# Mutating a nanobody against a bacterial YbjN domain protein

The target was a bacterial YbjN domain-containing protein, possibly a single domain of it. The site consisted mainly of strands and adjoining loops, with hydrophobic and aromatic side chains among polar and acidic ones.

Target sequence: MAREELKSDSVSNHIYQTVIDFFKAEEWPFLEEEDESILYMNFKGENGEWSCLAKVKEEENQFIFYSLYPEAVPEEKRQGIAEFITRANYGTILGNFELDFDDGEIRYKTSIDVEGDSLSFALIQQMVYANVMMMDEYLPGIMAVIESEVEVKEAILQIEG

Starting nanobody (VHH) sequence: EVQLVESGGGLVQPGRSLTLSCAASGFTVSDFLMGWYRQAPGKQRELVAAISDPVTYYADSVKGRFTISRDNAKNSIYLQMNSLRPEDTALYYCAAQDKDDSELDYWGQGTQVTVSS

Predicted structure:
Amino acid sequence: MAREELKSDSVSNHIYQTVIDFFKAEEWPFLEEEDESILYMNFKGENGEWSCLAKVKEEENQFIFYSLYPEAVPEEKRQGIAEFITRANYGTILGNFELDFDDGEIRYKTSIDVEGDSLSFALIQQMVYANVMMMDEYLPGIMAVIESEVEVKEAILQIEG
Amino acid sequence: EVQLVESGGGLVQPGRSLTLSCAASGFTVSDFLMGWYRQAPGKQRELVAAISDPVTYYADSVKGRFTISRDNAKNSIYLQMNSLRPEDTALYYCAAQDKDDSELDYWGQGTQVTVSS
Repeated sequence: MAREELKSDSVSNHIYQTVIDFFKAEEWPFLEEEDESILYMNFKGENGEWSCLAKVKEEENQFIFYSLYPEAVPEEKRQGIAEFITRANYGTILGNFELDFDDGEIRYKTSIDVEGDSLSFALIQQMVYANVMMMDEYLPGIMAVIESEVEVKEAILQIEG
Repeated sequence: EVQLVESGGGLVQPGRSLTLSCAASGFTVSDFLMGWYRQAPGKQRELVAAISDPVTYYADSVKGRFTISRDNAKNSIYLQMNSLRPEDTALYYCAAQDKDDSELDYWGQGTQVTVSS
């Protein structure tokens, strides 16, 4: 309790500013939501284009990066997507896909808690690029499950196999 | 010359709807990250919604009630605001951030939305 207040005392928003400095150095354009410490940006991979959110929870010493799948999953396809991302996540080292069953949002999340340490550009870089590479790699499989009658196992094999 | 011109603000009763428009000139909206910000008196400016085709972002306080959209033919973005509440009262700004130049951004003058009985 009191430990958290002491650690974040005189340096409030240092993680947020570090994340801003990183994306400026990488020349990634973004729109800023200061109140929630969120940066909204775009990424174009080889298999598609999607938006990303960089979120900082300064008091908790956490940095979270999200890649957002561009469209909501139709209700009737959500079970198939749930199986697809469960299979994709198994064995994944950095981050995971998530599905919100209530609105069909798919996202890929990487996150880090740097309590007792600092967030470096190198750490941000790994979290960000591992994230967008996973979304890019699996994007065709997600699209196949949503748009066709392909078996989920087959869609996974086409990506991983 | 770059311009962002907001319109559609006004005085409305709680529970009603408004549509805000932002017409851009001097650049193509599809080349930019586009967003709607708002600022209530005495508060910091907050990002309400953003669009970068094809994905949208919404602040938690407006999710499910507001919808951002883009019309490339009219070089414009819109904010459909449903189920308006007194706390949505603010000056609403259109903003643009160049996708290729992280230091190039533009802001409109703003349009006032007042939700009051």

Numbering is sequential along each chain and follows no antibody scheme. All structures and effects on binding were computed, not measured. Each mutant was made from, and compared with, the best design so far, called the parent.

1. The first mutant had methionine in place of Ser52 and tyrosine in place of Asp53, both in CDR2. Ser52 had hydrogen-bonded to target Tyr40 and Asn42, while Asp53 had grazed target Glu49. The pair was predicted to be deleterious. No reliable complex emerged, and the two effects could not be separated.

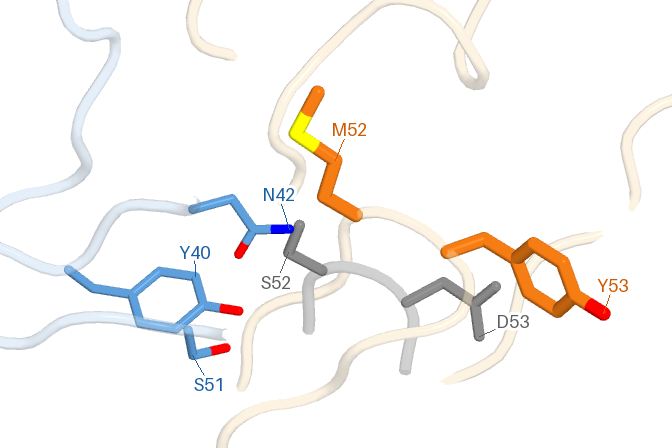
Methionine in place of Ser52 and tyrosine in place of Asp53, with old side chains gray, new ones orange, and target Tyr40, Asn42 and Ser51 blue. Throughout, dashed lines are the polar contacts of just the one model drawn; a bond that most other predictions lack is treated as absent in the text.

2. Arginine in place of Ser52 changed only the serine lying against target Tyr40. Predicted affinity decreased. The binding geometry was uncertain, but a long side chain probably did not fit where serine had bonded at close range.

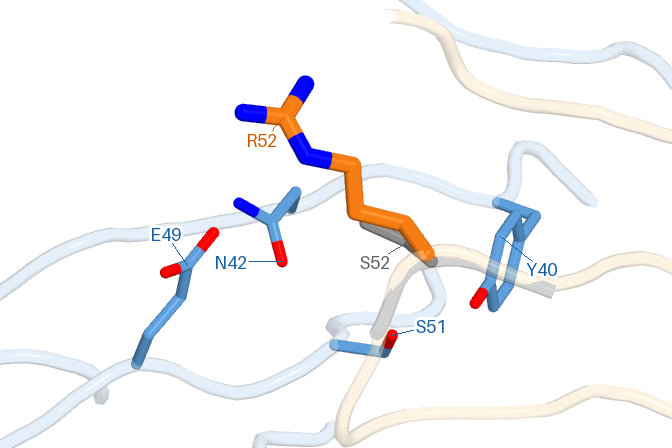
Arginine in place of Ser52, overlaid on the parent's pose, with target Tyr40, Asn42, Glu49 and Ser51.

3. Leucine in place of Ala50 (CDR2) accompanied methionine in place of Gln97 (CDR3). Ala50 had touched target Tyr40, and Gln97 had rested against target Pro29, Phe30 and Leu31. Together they were expected to hurt. The nanobody could not be placed reliably; crowding at position 50 was one possible cause, although neither mutation was tested alone.

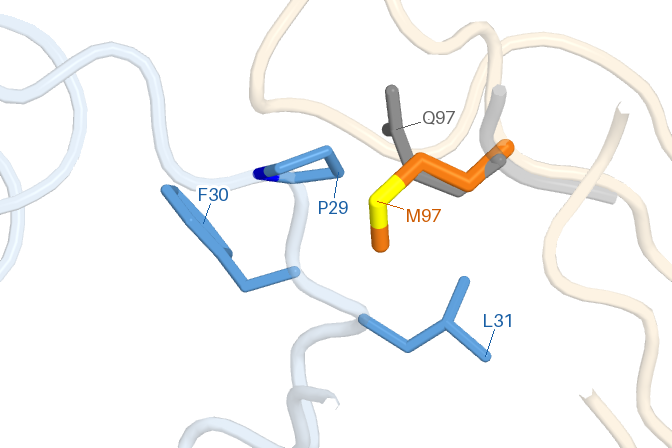
Methionine in place of Gln97, with target Pro29, Phe30 and Leu31.

4. Arginine was put in place of Ser102, a CDR3 residue touching target Glu27. This was predicted to diminish binding. Despite the opposite charge nearby, no dependable arrangement resulted, perhaps because arginine was too bulky.

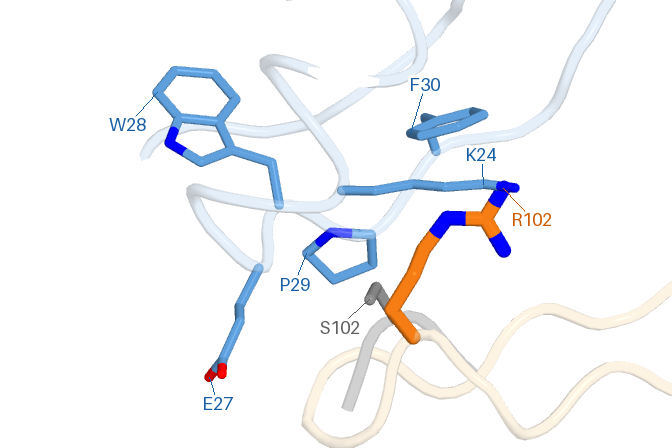
Arginine in place of Ser102, with target Lys24, Glu27, Trp28 and Pro29.

5. Glutamate in place of Tyr57 altered a CDR2 residue that had leaned on target Tyr40 and Leu53. The mutation was expected to reduce affinity. Its contacts were unresolved, but a carboxylate was probably a poor substitute for a ring on this largely nonpolar patch.

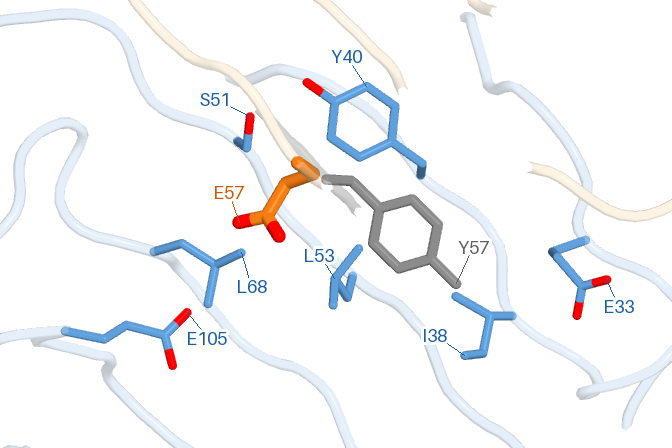
Glutamate in place of Tyr57, with target Ile38, Tyr40 and Leu53.

6. In CDR3, isoleucine in place of Lys99 came with proline in place of Ser102. Lys99 had formed a salt bridge with target Glu49, and Ser102 had touched target Glu27. The combination was predicted to be neutral, so the starting design remained the parent. Ile99 met target Pro29, and Pro102 brushed target Lys24 and Trp28. Nanobody Leu47 and Val55 gained contacts with target Tyr40 and Asn42, respectively, while Gln97 lost target Leu31. The added packing may have offset the missing salt bridge.

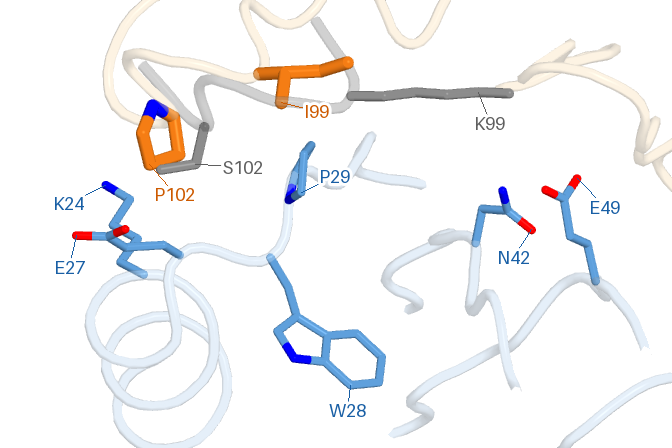
Isoleucine in place of Lys99 and proline in place of Ser102, with target Glu27, Pro29 and Glu49.

7. Glycine was introduced in place of Pro54, which had rested against target Pro70 from CDR2. Predicted affinity increased, and this mutant became the parent. Gly54 made no lasting contact, and nanobody Asp53 now lay near the like-charged target Glu49. These contacts did not explain the gain, though glycine may have let the loop relax.

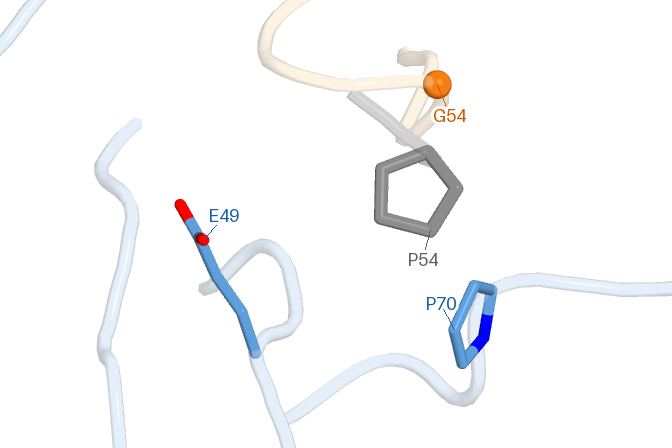
Glycine in place of Pro54, with target Glu49 and Pro70.

8. This mutant carried isoleucine in place of Leu33 (CDR1) and glycine in place of Asp98 (CDR3). Leu33 had contacted target Pro29, Phe30, Leu31 and Asn42, whereas Asp98 had only skimmed Pro29. The pair was predicted to be strongly deleterious. No trustworthy complex was obtained, and this mutant alone could not show which change was responsible.

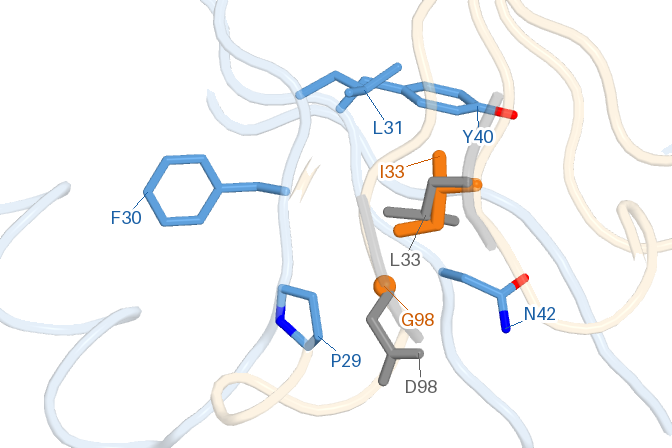
Isoleucine in place of Leu33 and glycine in place of Asp98, with target Pro29, Phe30, Leu31 and Asn42.

9. CDR2 received glycine in place of Asp53 and serine in place of Val55. Asp53 had sat near target Glu49; Val55 had touched target Trp50, Ser51 and Pro70 and made a backbone hydrogen bond to Tyr40. The mutations were predicted to boost binding, and both were carried forward. Gly53 had no steady partner. Ser55 kept the Tyr40 bond and Ser51 contact and hydrogen-bonded to the backbone of target Leu68, while nanobody Ser52 gained a backbone bond to target Ser51. Relief of charge repulsion, the new bonds, or both could have been responsible.

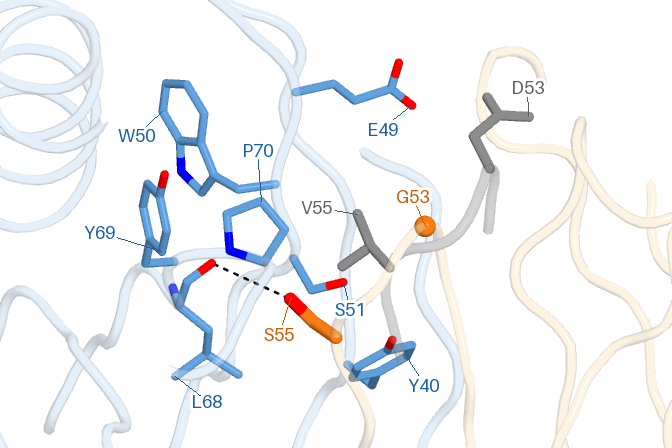
Glycine in place of Asp53 and serine in place of Val55, with target Tyr40, Glu49, Ser51 and Leu68.

10. Valine in place of Tyr57 was combined with isoleucine in place of Asp101 (CDR3). Tyr57 had covered target Ile38, Tyr40 and Leu53, and Asp101 had scarcely reached target Pro29. Predicted affinity decreased sharply. No binding mode could be assigned. Losing the ring was a plausible cause, as in mutant 5, but the change at 101 may also have contributed.

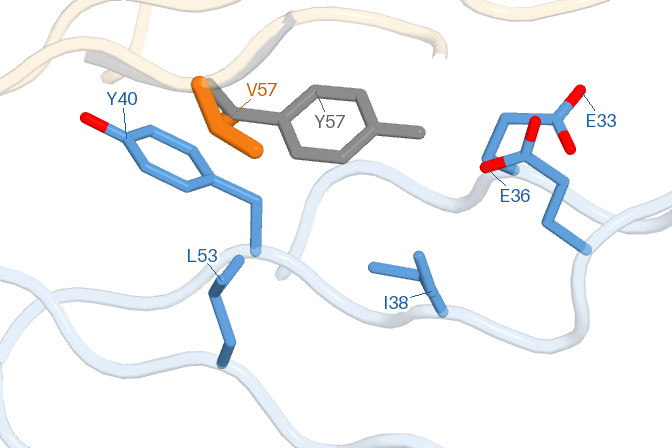
Valine in place of Tyr57, overlaid on the parent's pose, with target Ile38, Tyr40 and Leu53.

11. Isoleucine in place of Leu33 was next tested alone. In this parent, Leu33 had contacted target Phe30, Leu31, Tyr40, Met41 and Asn42. The mutation was predicted to be beneficial and was retained. Ile33 kept all these partners except Phe30, and nanobody framework residue Leu47 gained contact with target Leu31, suggesting that the different branching seated the surfaces better. This pointed to Gly98 as the liability in mutant 8, although the parents differed.

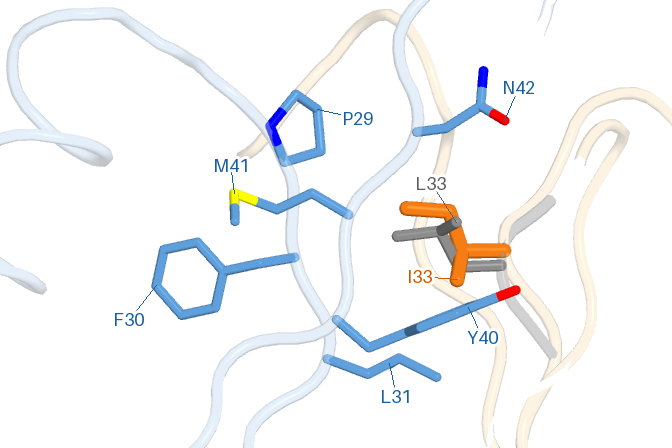
Isoleucine in place of Leu33, with target Phe30, Leu31, Tyr40, Met41 and Asn42.

12. Proline in place of Ser102, which now lay against target Pro29, was also tested singly. Predicted affinity was essentially unchanged, and the parent was kept. Pro102 touched target Glu27 as well as Pro29, so the serine hydroxyl appeared dispensable.

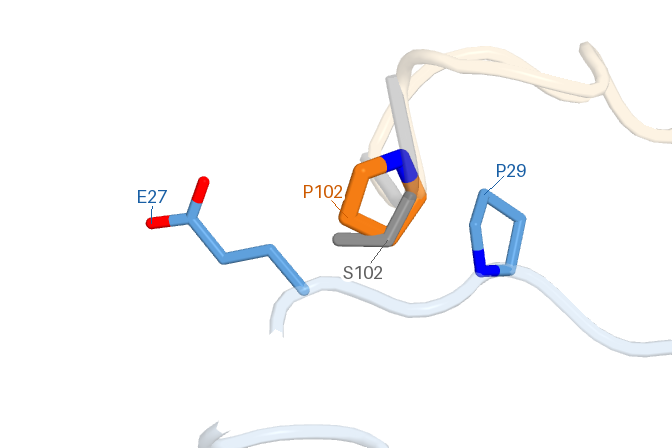
Proline in place of Ser102, with target Glu27 and Pro29.

13. Leucine was put in place of Lys99, which had lain along target Asn42 and paired with Glu49. The change was expected to hurt. Leu99 still touched Asn42 but formed no salt bridge; nanobody Ile33 lost Asn42, while Ser55 gained packing against target Leu68. The charge probably mattered here, where leucine lacked the Pro29 contact that may have compensated in mutant 6.

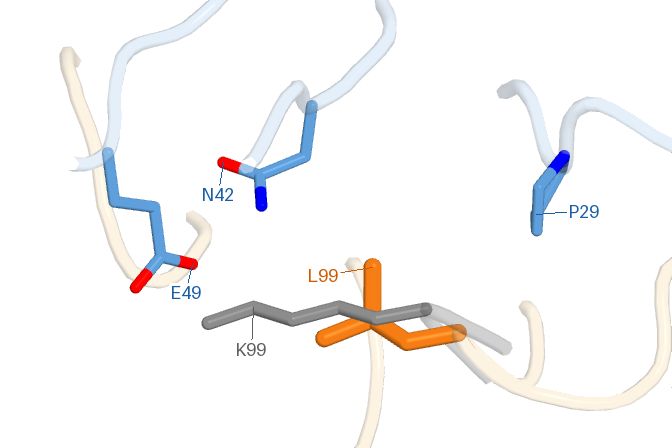
Leucine in place of Lys99, with target Pro29, Asn42 and Glu49.

14. Tyrosine in place of Asp105 changed a CDR3 residue without a persistent target contact. It was predicted to be neutral and was not adopted. Tyr105 found no stable partner either, suggesting that the position lay outside the working interface.

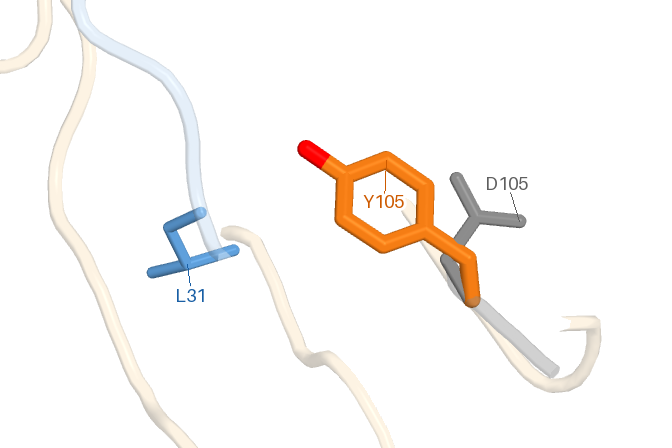
Tyrosine in place of Asp105, with target Leu31.

15. Threonine was introduced in place of Asp101, which had only brushed target Pro29. This was predicted to diminish binding. Thr101 made the same faint contact, so the interface offered no explanation; aspartate may have supported the shape of CDR3.

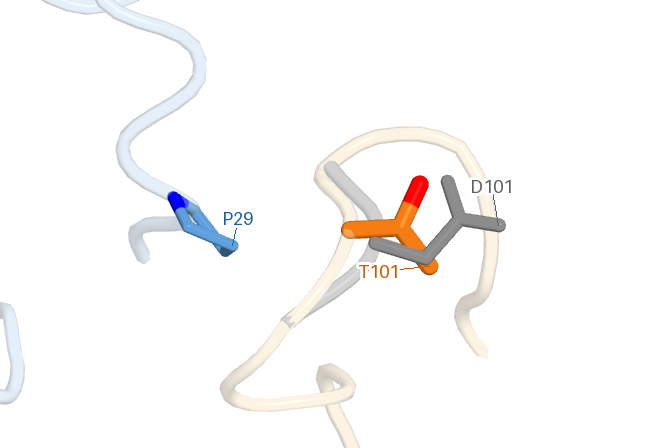
Threonine in place of Asp101, with target Pro29.

16. Glutamine in place of Lys99 again altered the partner of target Asn42 and Glu49. Predicted affinity decreased. Gln99 hydrogen-bonded to Asn42, but the salt bridge disappeared, and nanobody Ile33 lost target Met41 and Asn42. A neutral hydrogen bond apparently could not cover these losses.

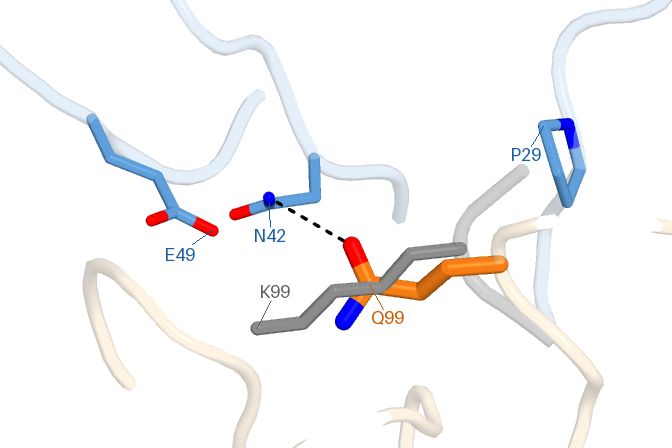
Glutamine in place of Lys99, with target Pro29, Asn42 and Glu49.

17. Phenylalanine was put in place of Ser52, which had nestled against target Tyr40 and Asn42 and hydrogen-bonded to both. It was expected to reduce affinity greatly. As with methionine and arginine here, no reliable complex emerged, consistent with a space too tight for large side chains.

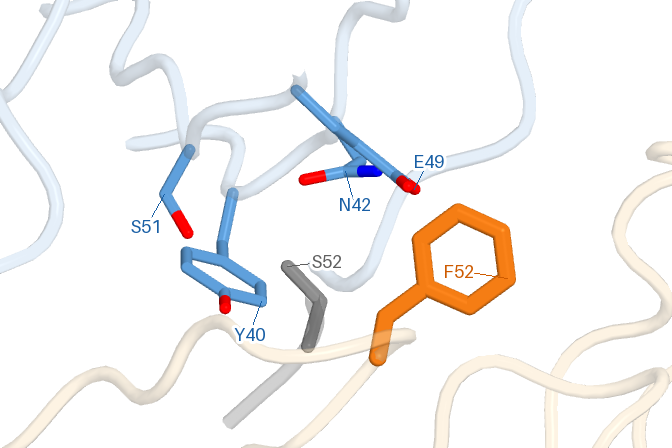
Phenylalanine in place of Ser52, with target Tyr40, Asn42, Glu49 and Ser51.

The best design was mutant 11, with isoleucine in place of Leu33, glycine in place of both Asp53 and Pro54, and serine in place of Val55. Its interface was modelled with confidence, and it was predicted to bind far better than the starting nanobody.

Final sequence: EVQLVESGGGLVQPGRSLTLSCAASGFTVSDFIMGWYRQAPGKQRELVAAISGGSTYYADSVKGRFTISRDNAKNSIYLQMNSLRPEDTALYYCAAQDKDDSELDYWGQGTQVTVSS

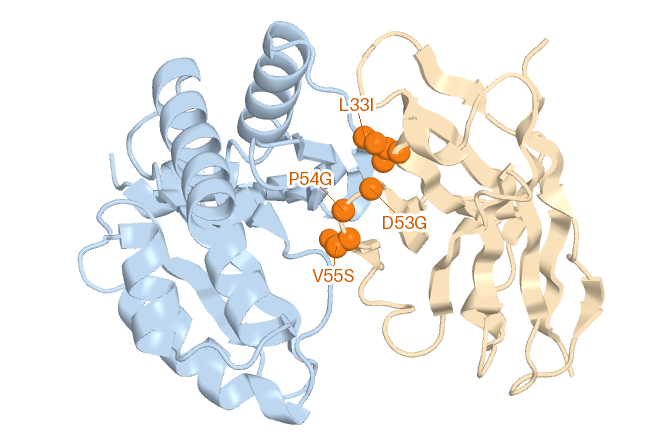
The final complex, with the target pale blue, the nanobody pale orange and side chains that differ from the start as orange spheres.

Overall, the predictions favored a binder organized around target Tyr40 and Asn42. This meant a small hydrogen-bonding serine at binder position 52, an aromatic ring at 57 over target Ile38, Tyr40 and Leu53, and isoleucine at 33 reaching target Leu31 and Tyr40 through Asn42. Lysine at 99, paired with target Glu49, was preferred to leucine or glutamine. In CDR2, glycine at 54 was favored, as were Gly53 and Ser55 taken together. Framework Tyr37 and Leu47 hydrogen-bonded to target Glu32 and Glu33, respectively, but were never varied.

The predictions disfavored bulk at binder position 52, glutamate at 57, arginine at 102 and threonine at 101. Less directly, because the evidence came from paired mutations, they argued against an acid at 53 near target Glu49, glycine at 98, and changing Ala50 and Gln97 together to leucine and methionine.